Student: How does the starting nanobody sit on its target, the transcriptional antiterminator Rof from Gammaproteobacteria?

Target: MSDGEDYIPVDCGLYSHYELAIMRGWHLQVTWQDPAGLDHIELLRPRDLQTRDHAEYLIAERGDGERIEIRLDRIREAQRREEGS

Starting design: QVQLQESGGGLVQPGGSLRLSCAASGSLFFIIDEGWYRQTPGNQRELVATIDDDGSTNYADSLKGRFTISRENAENTVYLQMNSLKPEDTAIYYCKYLTLGPHKGEEDYWGQGTQVTVSS

Predicted complex (target, then binder):
Amino acid sequence: MSDGEDYIPVDCGLYSHYELAIMRGWHLQVTWQDPAGLDHIELLRPRDLQTRDHAEYLIAERGDGERIEIRLDRIREAQRREEGS
Amino acid sequence: QVQLQESGGGLVQPGGSLRLSCAASGSLFFIIDEGWYRQTPGNQRELVATIDDDGSTNYADSLKGRFTISRENAENTVYLQMNSLKPEDTAIYYCKYLTLGPHKGEEDYWGQGTQVTVSS
């Protein structure tokens, strides 16, 4: 993920909900915008949150196990979903 | 920005039925609950029904048994099935989503309202 734009922190309540999703093993349907401005909708399993370089990232796995990292302020929508829906 | 689209209101005879729909789009984070409220002129907006993220429902006592709230998660749409309608149910019905905001805590989003009129 490019970090070419200044990071805008998310609300602490939203951050805590991502933490809850990790703890509970939820699957999340995530809409996120890549650095080129394209929207992606993916079903992900959140695994971790990391802070680095003055930004916060969701660390997650795709359905095939591929790791993905998304800067939190690039996430446009996040909803709990059941896998296989 | 979140946008709510309400539909299903109108004029109906006493004893009739209507189904209201409210579809949400935009930047939605972890919907906490969804609901329907109604308002008559000169009165405060009152609860009709809510449904939370695990599917638990809550209804105003006077409406229990006649109205049913339900949700379609894939489309972020909440419904209100209204049966055995009475003239006292005449009101503007509003949908509401309670969700987390990206830069604010919990935020309420309200529809513009849809008129339900029950008269012979």
């Amino acid at each position: 993920m490019s970090d070419g734009e200044d990071y805008i922190p998310v609300d602490c309540g939203l951050y805590s909900h991502y933490e809850l999703a990790i703890m509970r093993g939820w699957h999340l349907q995530v809409t996120w915008q890549d650095p080129a401005g394209l929207d992606h909708i993916e079903l992900l399993r959140p695994r971790d949150l990391q802070t680095r370089d003055h930004a916060e990232y969701l660390i997650a796995e795709r359905g095939d196990g591929e790791r993905i990292e998304i800067r939190l302020d690039r996430i446009r929508e996040a909803q709990r979903r059941e896998e296989g829906s | 920005q979140v946008q709510l689209q309400e539909s299903g209101g109108g004029l109906v005879q006493p004893g009739g039925s209507l189904r209201l729909s409210c579809a949400a789009s935009g930047s939605l984070f972890f919907i906490i609950d969804e609901g329907w409220y109604r308002q008559t002129p000169g009165n405060q907006r009152e609860l009709v029904a809510t449904i939370d993220d695990d599917g638990s429902t809550n209804y105003a006592d006077s409406l229990k048994g006649r109205f049913t709230i339900s949700r379609e998660n894939a489309e972020n749409t909440v419904y209100l099935q209204m049966n055995s309608l009475k003239p006292e149910d005449t009101a503007i019905y509003y949908c509401k989503y309670l969700t987390l905001g990206p830069h604010k805590g919990e935020e309420d989003y309200w529809g513009q309202g849809t008129q339900v009129t029950v008269s012979s």

Tutor: All structures and binding outcomes here come from computation, not measurement. Numbering is sequential along each chain, not an antibody scheme. CDR1 lies along the target strand around A78 and Q79, making backbone hydrogen bonds, while its F29 and F30 rest on target L14 and nearby residues. CDR3 reaches the target loop from I8 to D11.

Student: The first step is G26S with S27N in CDR1, where G26 grazes target E77 and S27 grazes target R76. How would binding shift?

Tutor: It would likely weaken. No reliable pose emerges, so the cause is unclear and neither mutation can be singled out.

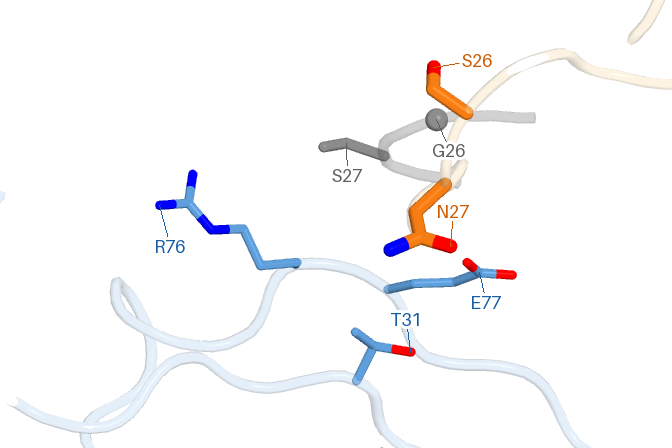
G26S and S27N, overlaid on the parent's pose near target T31, R76 and E77, with old side chains gray, new ones orange and target residues blue. These views use one predicted model apiece and draw its polar contacts as dashes; only those that persist from model to model count as bonds in the text.

Student: Binder F30 nestles among target L14, H17, Y18, L28 and A78, and pairs backbones with A78. How does F30I change affinity?

Tutor: It probably lowers it, and the pose becomes uncertain. Isoleucine is hydrophobic too, but presumably cannot fill this pocket as a flat ring does.

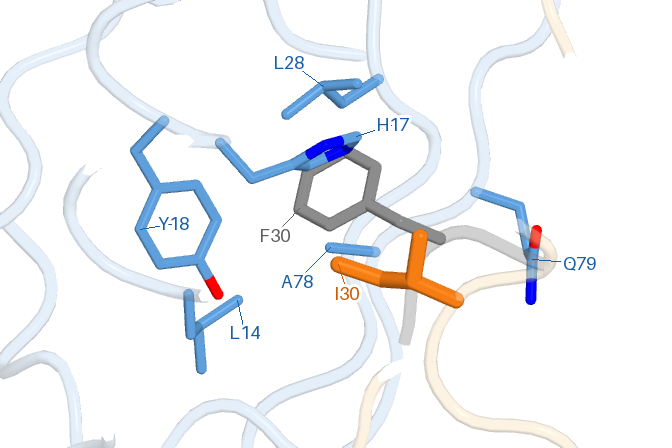
F30I among target L14, H17, Y18, L28 and A78.

Student: G105 in CDR3 just brushes target D11. What is predicted for G105Y?

Tutor: Complex formation is predicted to be about the same, so the parent stays. The tyrosine rests on target G13 and binder N76 gains a hydrogen bond to target Q79, but other contacts with target Q79 and I8 disappear. Gains and losses may cancel.

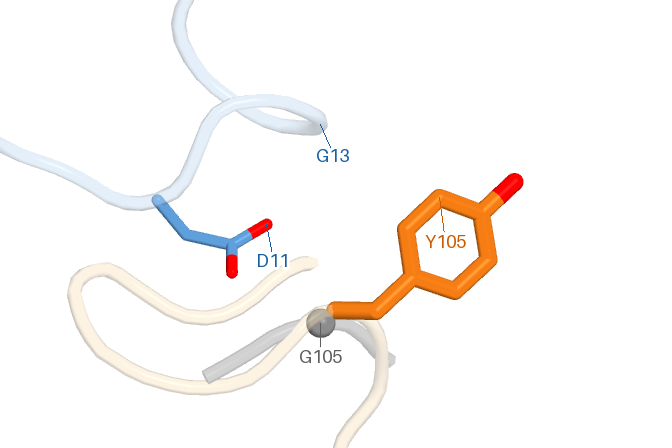
G105Y beside target D11 and G13.

Student: Binder L28 hydrogen-bonds through its backbone to target A78 and Q79, and F30 fills its pocket. True or false: L28N with F30Q strengthens binding.

Tutor: False; predicted binding weakens, with no dependable pose. Polar glutamine plausibly suits the largely hydrophobic pocket poorly, though L28N may contribute.

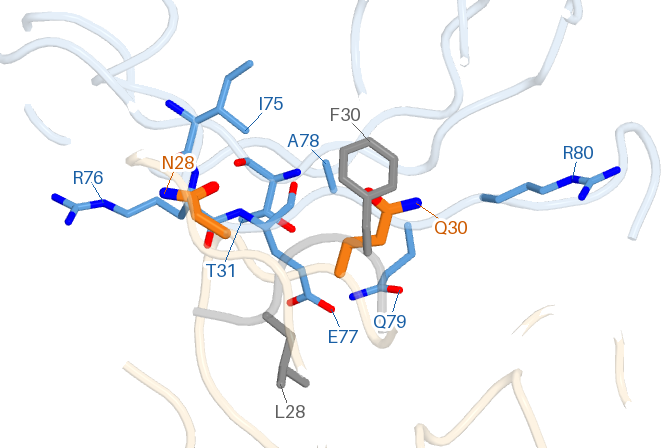
L28N and F30Q, overlaid on the parent's pose along target I75 to R80.

Student: Would S27D with F30L, replacing the serine near target R76 and the pocket ring, leave binding unaffected?

Tutor: No, it is expected to drop, and the pose is unresolved. Leucine may underfill the pocket, or aspartate may be repelled by target E77.

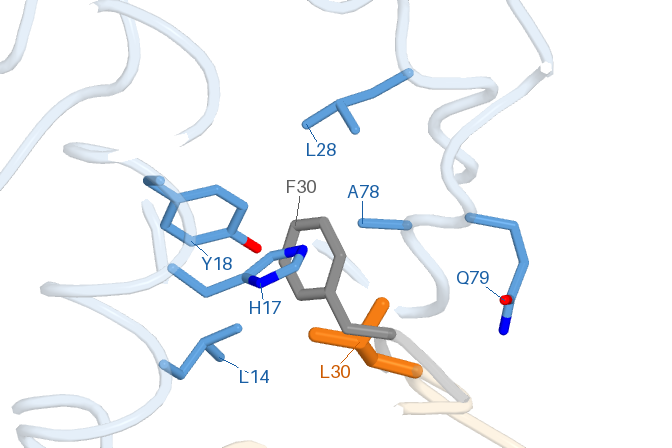
F30L among target L14, H17, Y18, L28 and A78.

Student: How would binding shift with G26Y alone, at the glycine that skims target E77?

Tutor: It would likely weaken, again without a trustworthy pose. Both replacements of G26 fare poorly, so perhaps the loop needs glycine's backbone freedom.

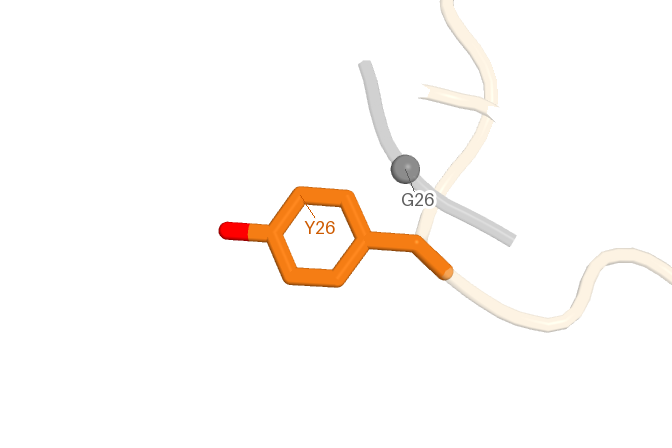
G26Y, overlaid on the parent's pose, with no target residue close enough to draw.

Student: G101 in CDR3 lightly touches target D11 and L14. How does G101S change affinity?

Tutor: It probably raises it, and this becomes the parent. Serine touches the same residues just as lightly. Binder F29 gains contact with target A78, while binder L28 and I31 each lose an interaction with target Q79. The contacts don't explain the gain, though serine might steady the loop.

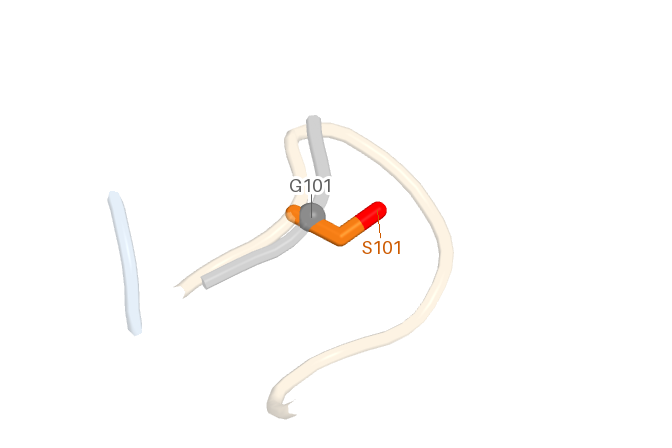
G101S, with no target residue close enough to draw.

Student: E34 in CDR1 has no lasting target contact, and D53 in CDR2 grazes target R80 and E82. What is predicted for E34M with D53E?

Tutor: Complex formation is predicted to be favoured, and both carry forward. E53 hydrogen-bonds to target H17, lies against H17 and W26, and bonds through its backbone to R80. Binder I32 also meets target H17, and binder S27 now hydrogen-bonds to target E77. Glutamate's extra reach is a plausible reason, but M34, though still without steady contact, could help indirectly.

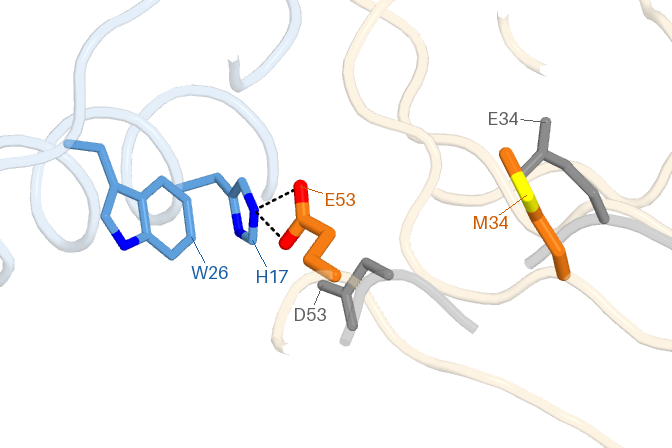
E34M and D53E, with target H17 and W26.

Student: In this parent, the F30 pocket also includes target Q79. True or false: F30N strengthens binding.

Tutor: False; modelled binding gets far weaker, and no convincing pose remains. Small, polar asparagine probably leaves the pocket largely empty.

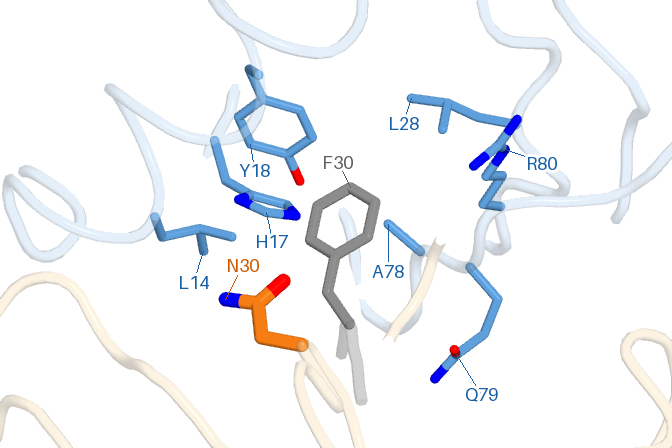
F30N, overlaid on the parent's pose among target L14, H17, Y18, L28 and A78.

Student: Next to F30 in its pocket, binder F29 covers target L14 and I75 through A78. Would F29S with F30H leave binding unaffected?

Tutor: No, it is predicted to drop sharply. S29 makes only a backbone hydrogen bond to target Q79. H30 hydrogen-bonds to target H17 and A78 but loses L14, Y18 and L28. The new polar bonds apparently cannot replace the buried hydrophobic surface.

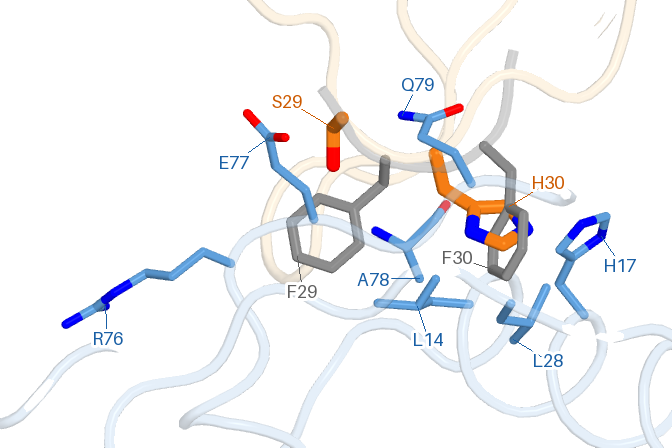
F29S and F30H near target L14, H17, A78 and Q79.

Student: Binder L28 now only skims target E77 to Q79, beside the patch under F29. How would binding shift with L28Y and F29W?

Tutor: It would likely weaken greatly. Y28 leans on target Q79, and W29 keeps the old patch while bonding to the backbone of target R76. However, binder F30 loses its backbone pairing with target A78, and binder S27 lets go of target E77. The larger rings may push CDR1 out of place.

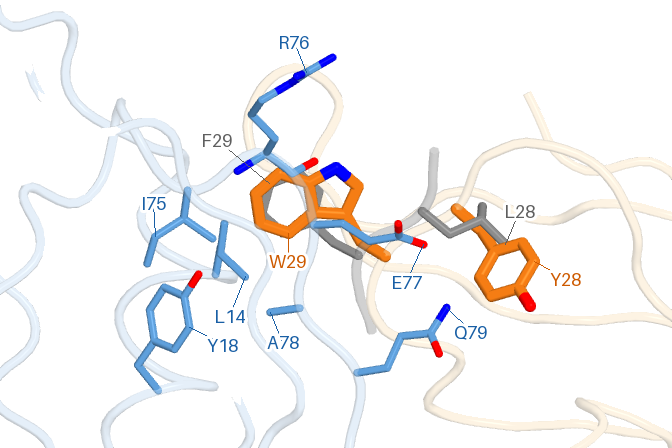
L28Y and F29W beside target L14 and I75 to Q79.

Student: At those same positions along the target strand, how does L28D with F29L change affinity?

Tutor: It probably lowers it. Both new residues pair backbones with target R76, while binder F30 leaves target H17 and picks up I75 to E77. Binder S27 again loses target E77. This suggests that the loop slides along the strand, unseating the ring.

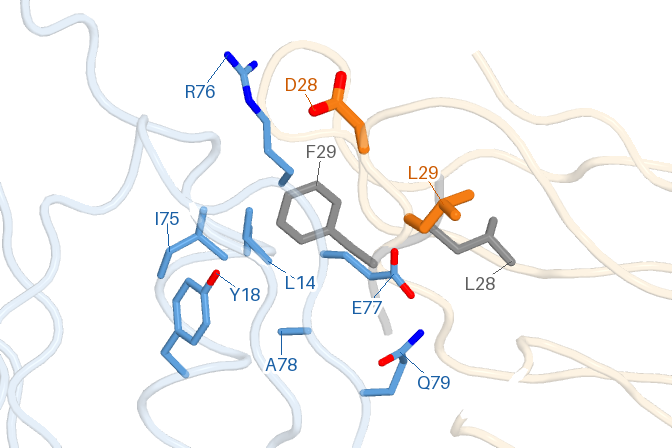
L28D and F29L beside target L14 and I75 to Q79.

Student: What is predicted for F30Y, which adds a hydroxyl to the ring in the pocket by target L14 and Y18?

Tutor: Complex formation is predicted to be strongly disfavoured. Y30 keeps only target H17 and A78, and the backbone pairing with A78 passes to binder F29. The pocket seems unable to accommodate the hydroxyl.

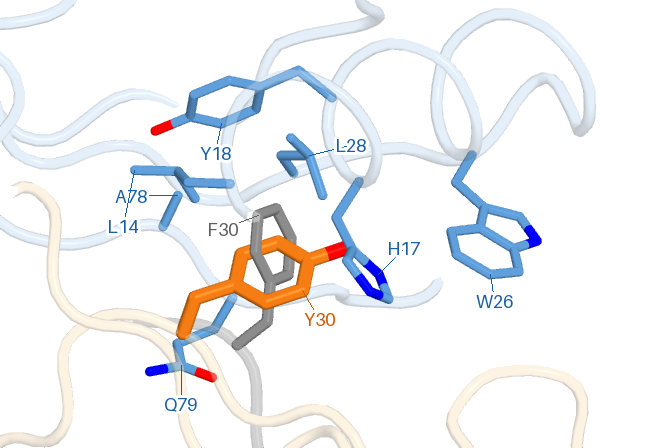
F30Y among target L14, H17, Y18, L28 and A78.

Student: Binder F29 lies on target L14 and I75 to A78, and P102 in CDR3 pairs backbones with target D11. True or false: F29L with P102K strengthens binding.

Tutor: True, predicted binding improves, and both join the parent. L29 keeps target I75 and E77. K102 retains the D11 bond, lies against target D73 and hydrogen-bonds to the backbones of D73 and I75. The framework also adds contacts with target R80 and R81. Lysine's reach may help, but F29L appears in both a losing and a winning pair, so its own effect is unknown.

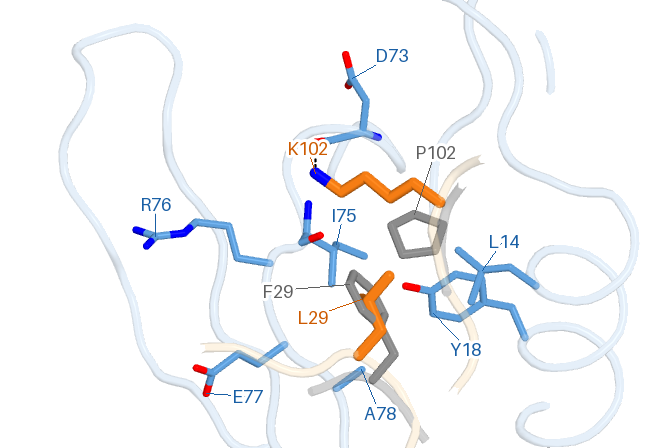
F29L and P102K near target L14, D73, I75 and E77.

Student: Binder S27 hydrogen-bonds to target E77, and K102 holds target D11, D73 and I75. Would S27F with K102L leave binding unaffected?

Tutor: No, it is expected to rise, and both are kept. F27 trades the hydrogen bond for a broader footing on target T31, R76 and E77. L102 keeps the D11 bond and the contact with target D73, but drops lysine's other hydrogen bonds. Binder L28 and I31 regain backbone bonds to target Q79. Added nonpolar contact may outweigh the lost bonds, and a positive charge at 102 appears dispensable.

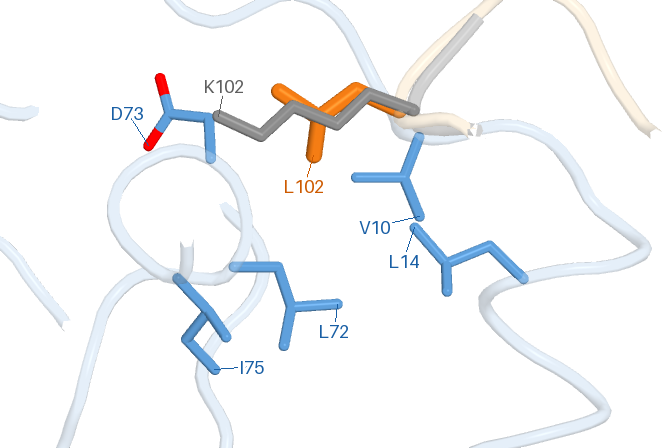
K102L near target V10, L14, L72, D73 and I75.

Student: Binder I31 rests on target Q79 and bonds to it through the backbone, while I32 touches target H17. How would binding shift with I31R and I32F?

Tutor: It would likely weaken greatly, leaving no credible pose. Larger side chains may crowd the interface beside F30, though either mutation could be responsible.

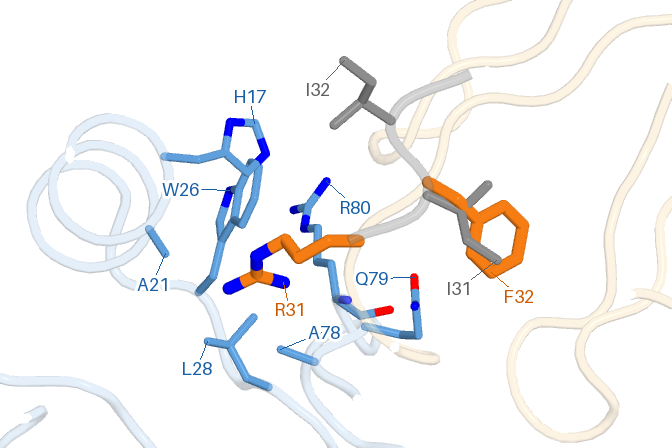
I31R and I32F, overlaid on the parent's pose near target H17, W26, Q79 and R80.

Student: Which design comes out best?

Tutor: The one carrying S27F, F29L, E34M, D53E, G101S and P102L. Its modelled interface is confident, and it is predicted to bind far better than the start.

Final design: QVQLQESGGGLVQPGGSLRLSCAASGFLLFIIDMGWYRQTPGNQRELVATIDEDGSTNYADSLKGRFTISRENAENTVYLQMNSLKPEDTAIYYCKYLTLSLHKGEEDYWGQGTQVTVSS

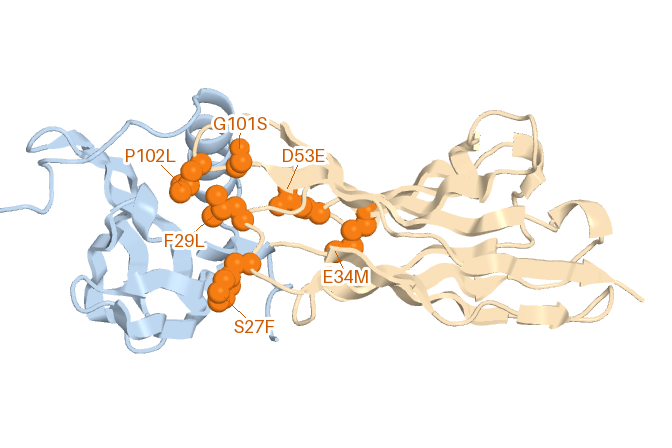
The whole final complex, with the target pale blue, the binder pale orange and side chains that differ from the start as orange spheres.

Student: So what does this target want from a binder?

Tutor: Above all, the predictions favour phenylalanine at binder position 30, in the pocket of target L14, H17, Y18, L28 and A78. Every design replacing it fares worse, even with tyrosine. Around it, they favour hydrophobic F27 and L29 along the target strand, with the CDR1 backbone bonded to target Q79. In CDR2 they favour a glutamate at 53 that reaches target H17 and W26. In CDR3 they favour serine at 101, and leucine at 102 against target D73 with its backbone bonded to target D11. Apart from serine, those gains come in pairs, so individual credit is uncertain. The predictions argue against replacing binder G26, making 28 and 30 polar, or enlarging the pairs at 28 and 29 or at 31 and 32.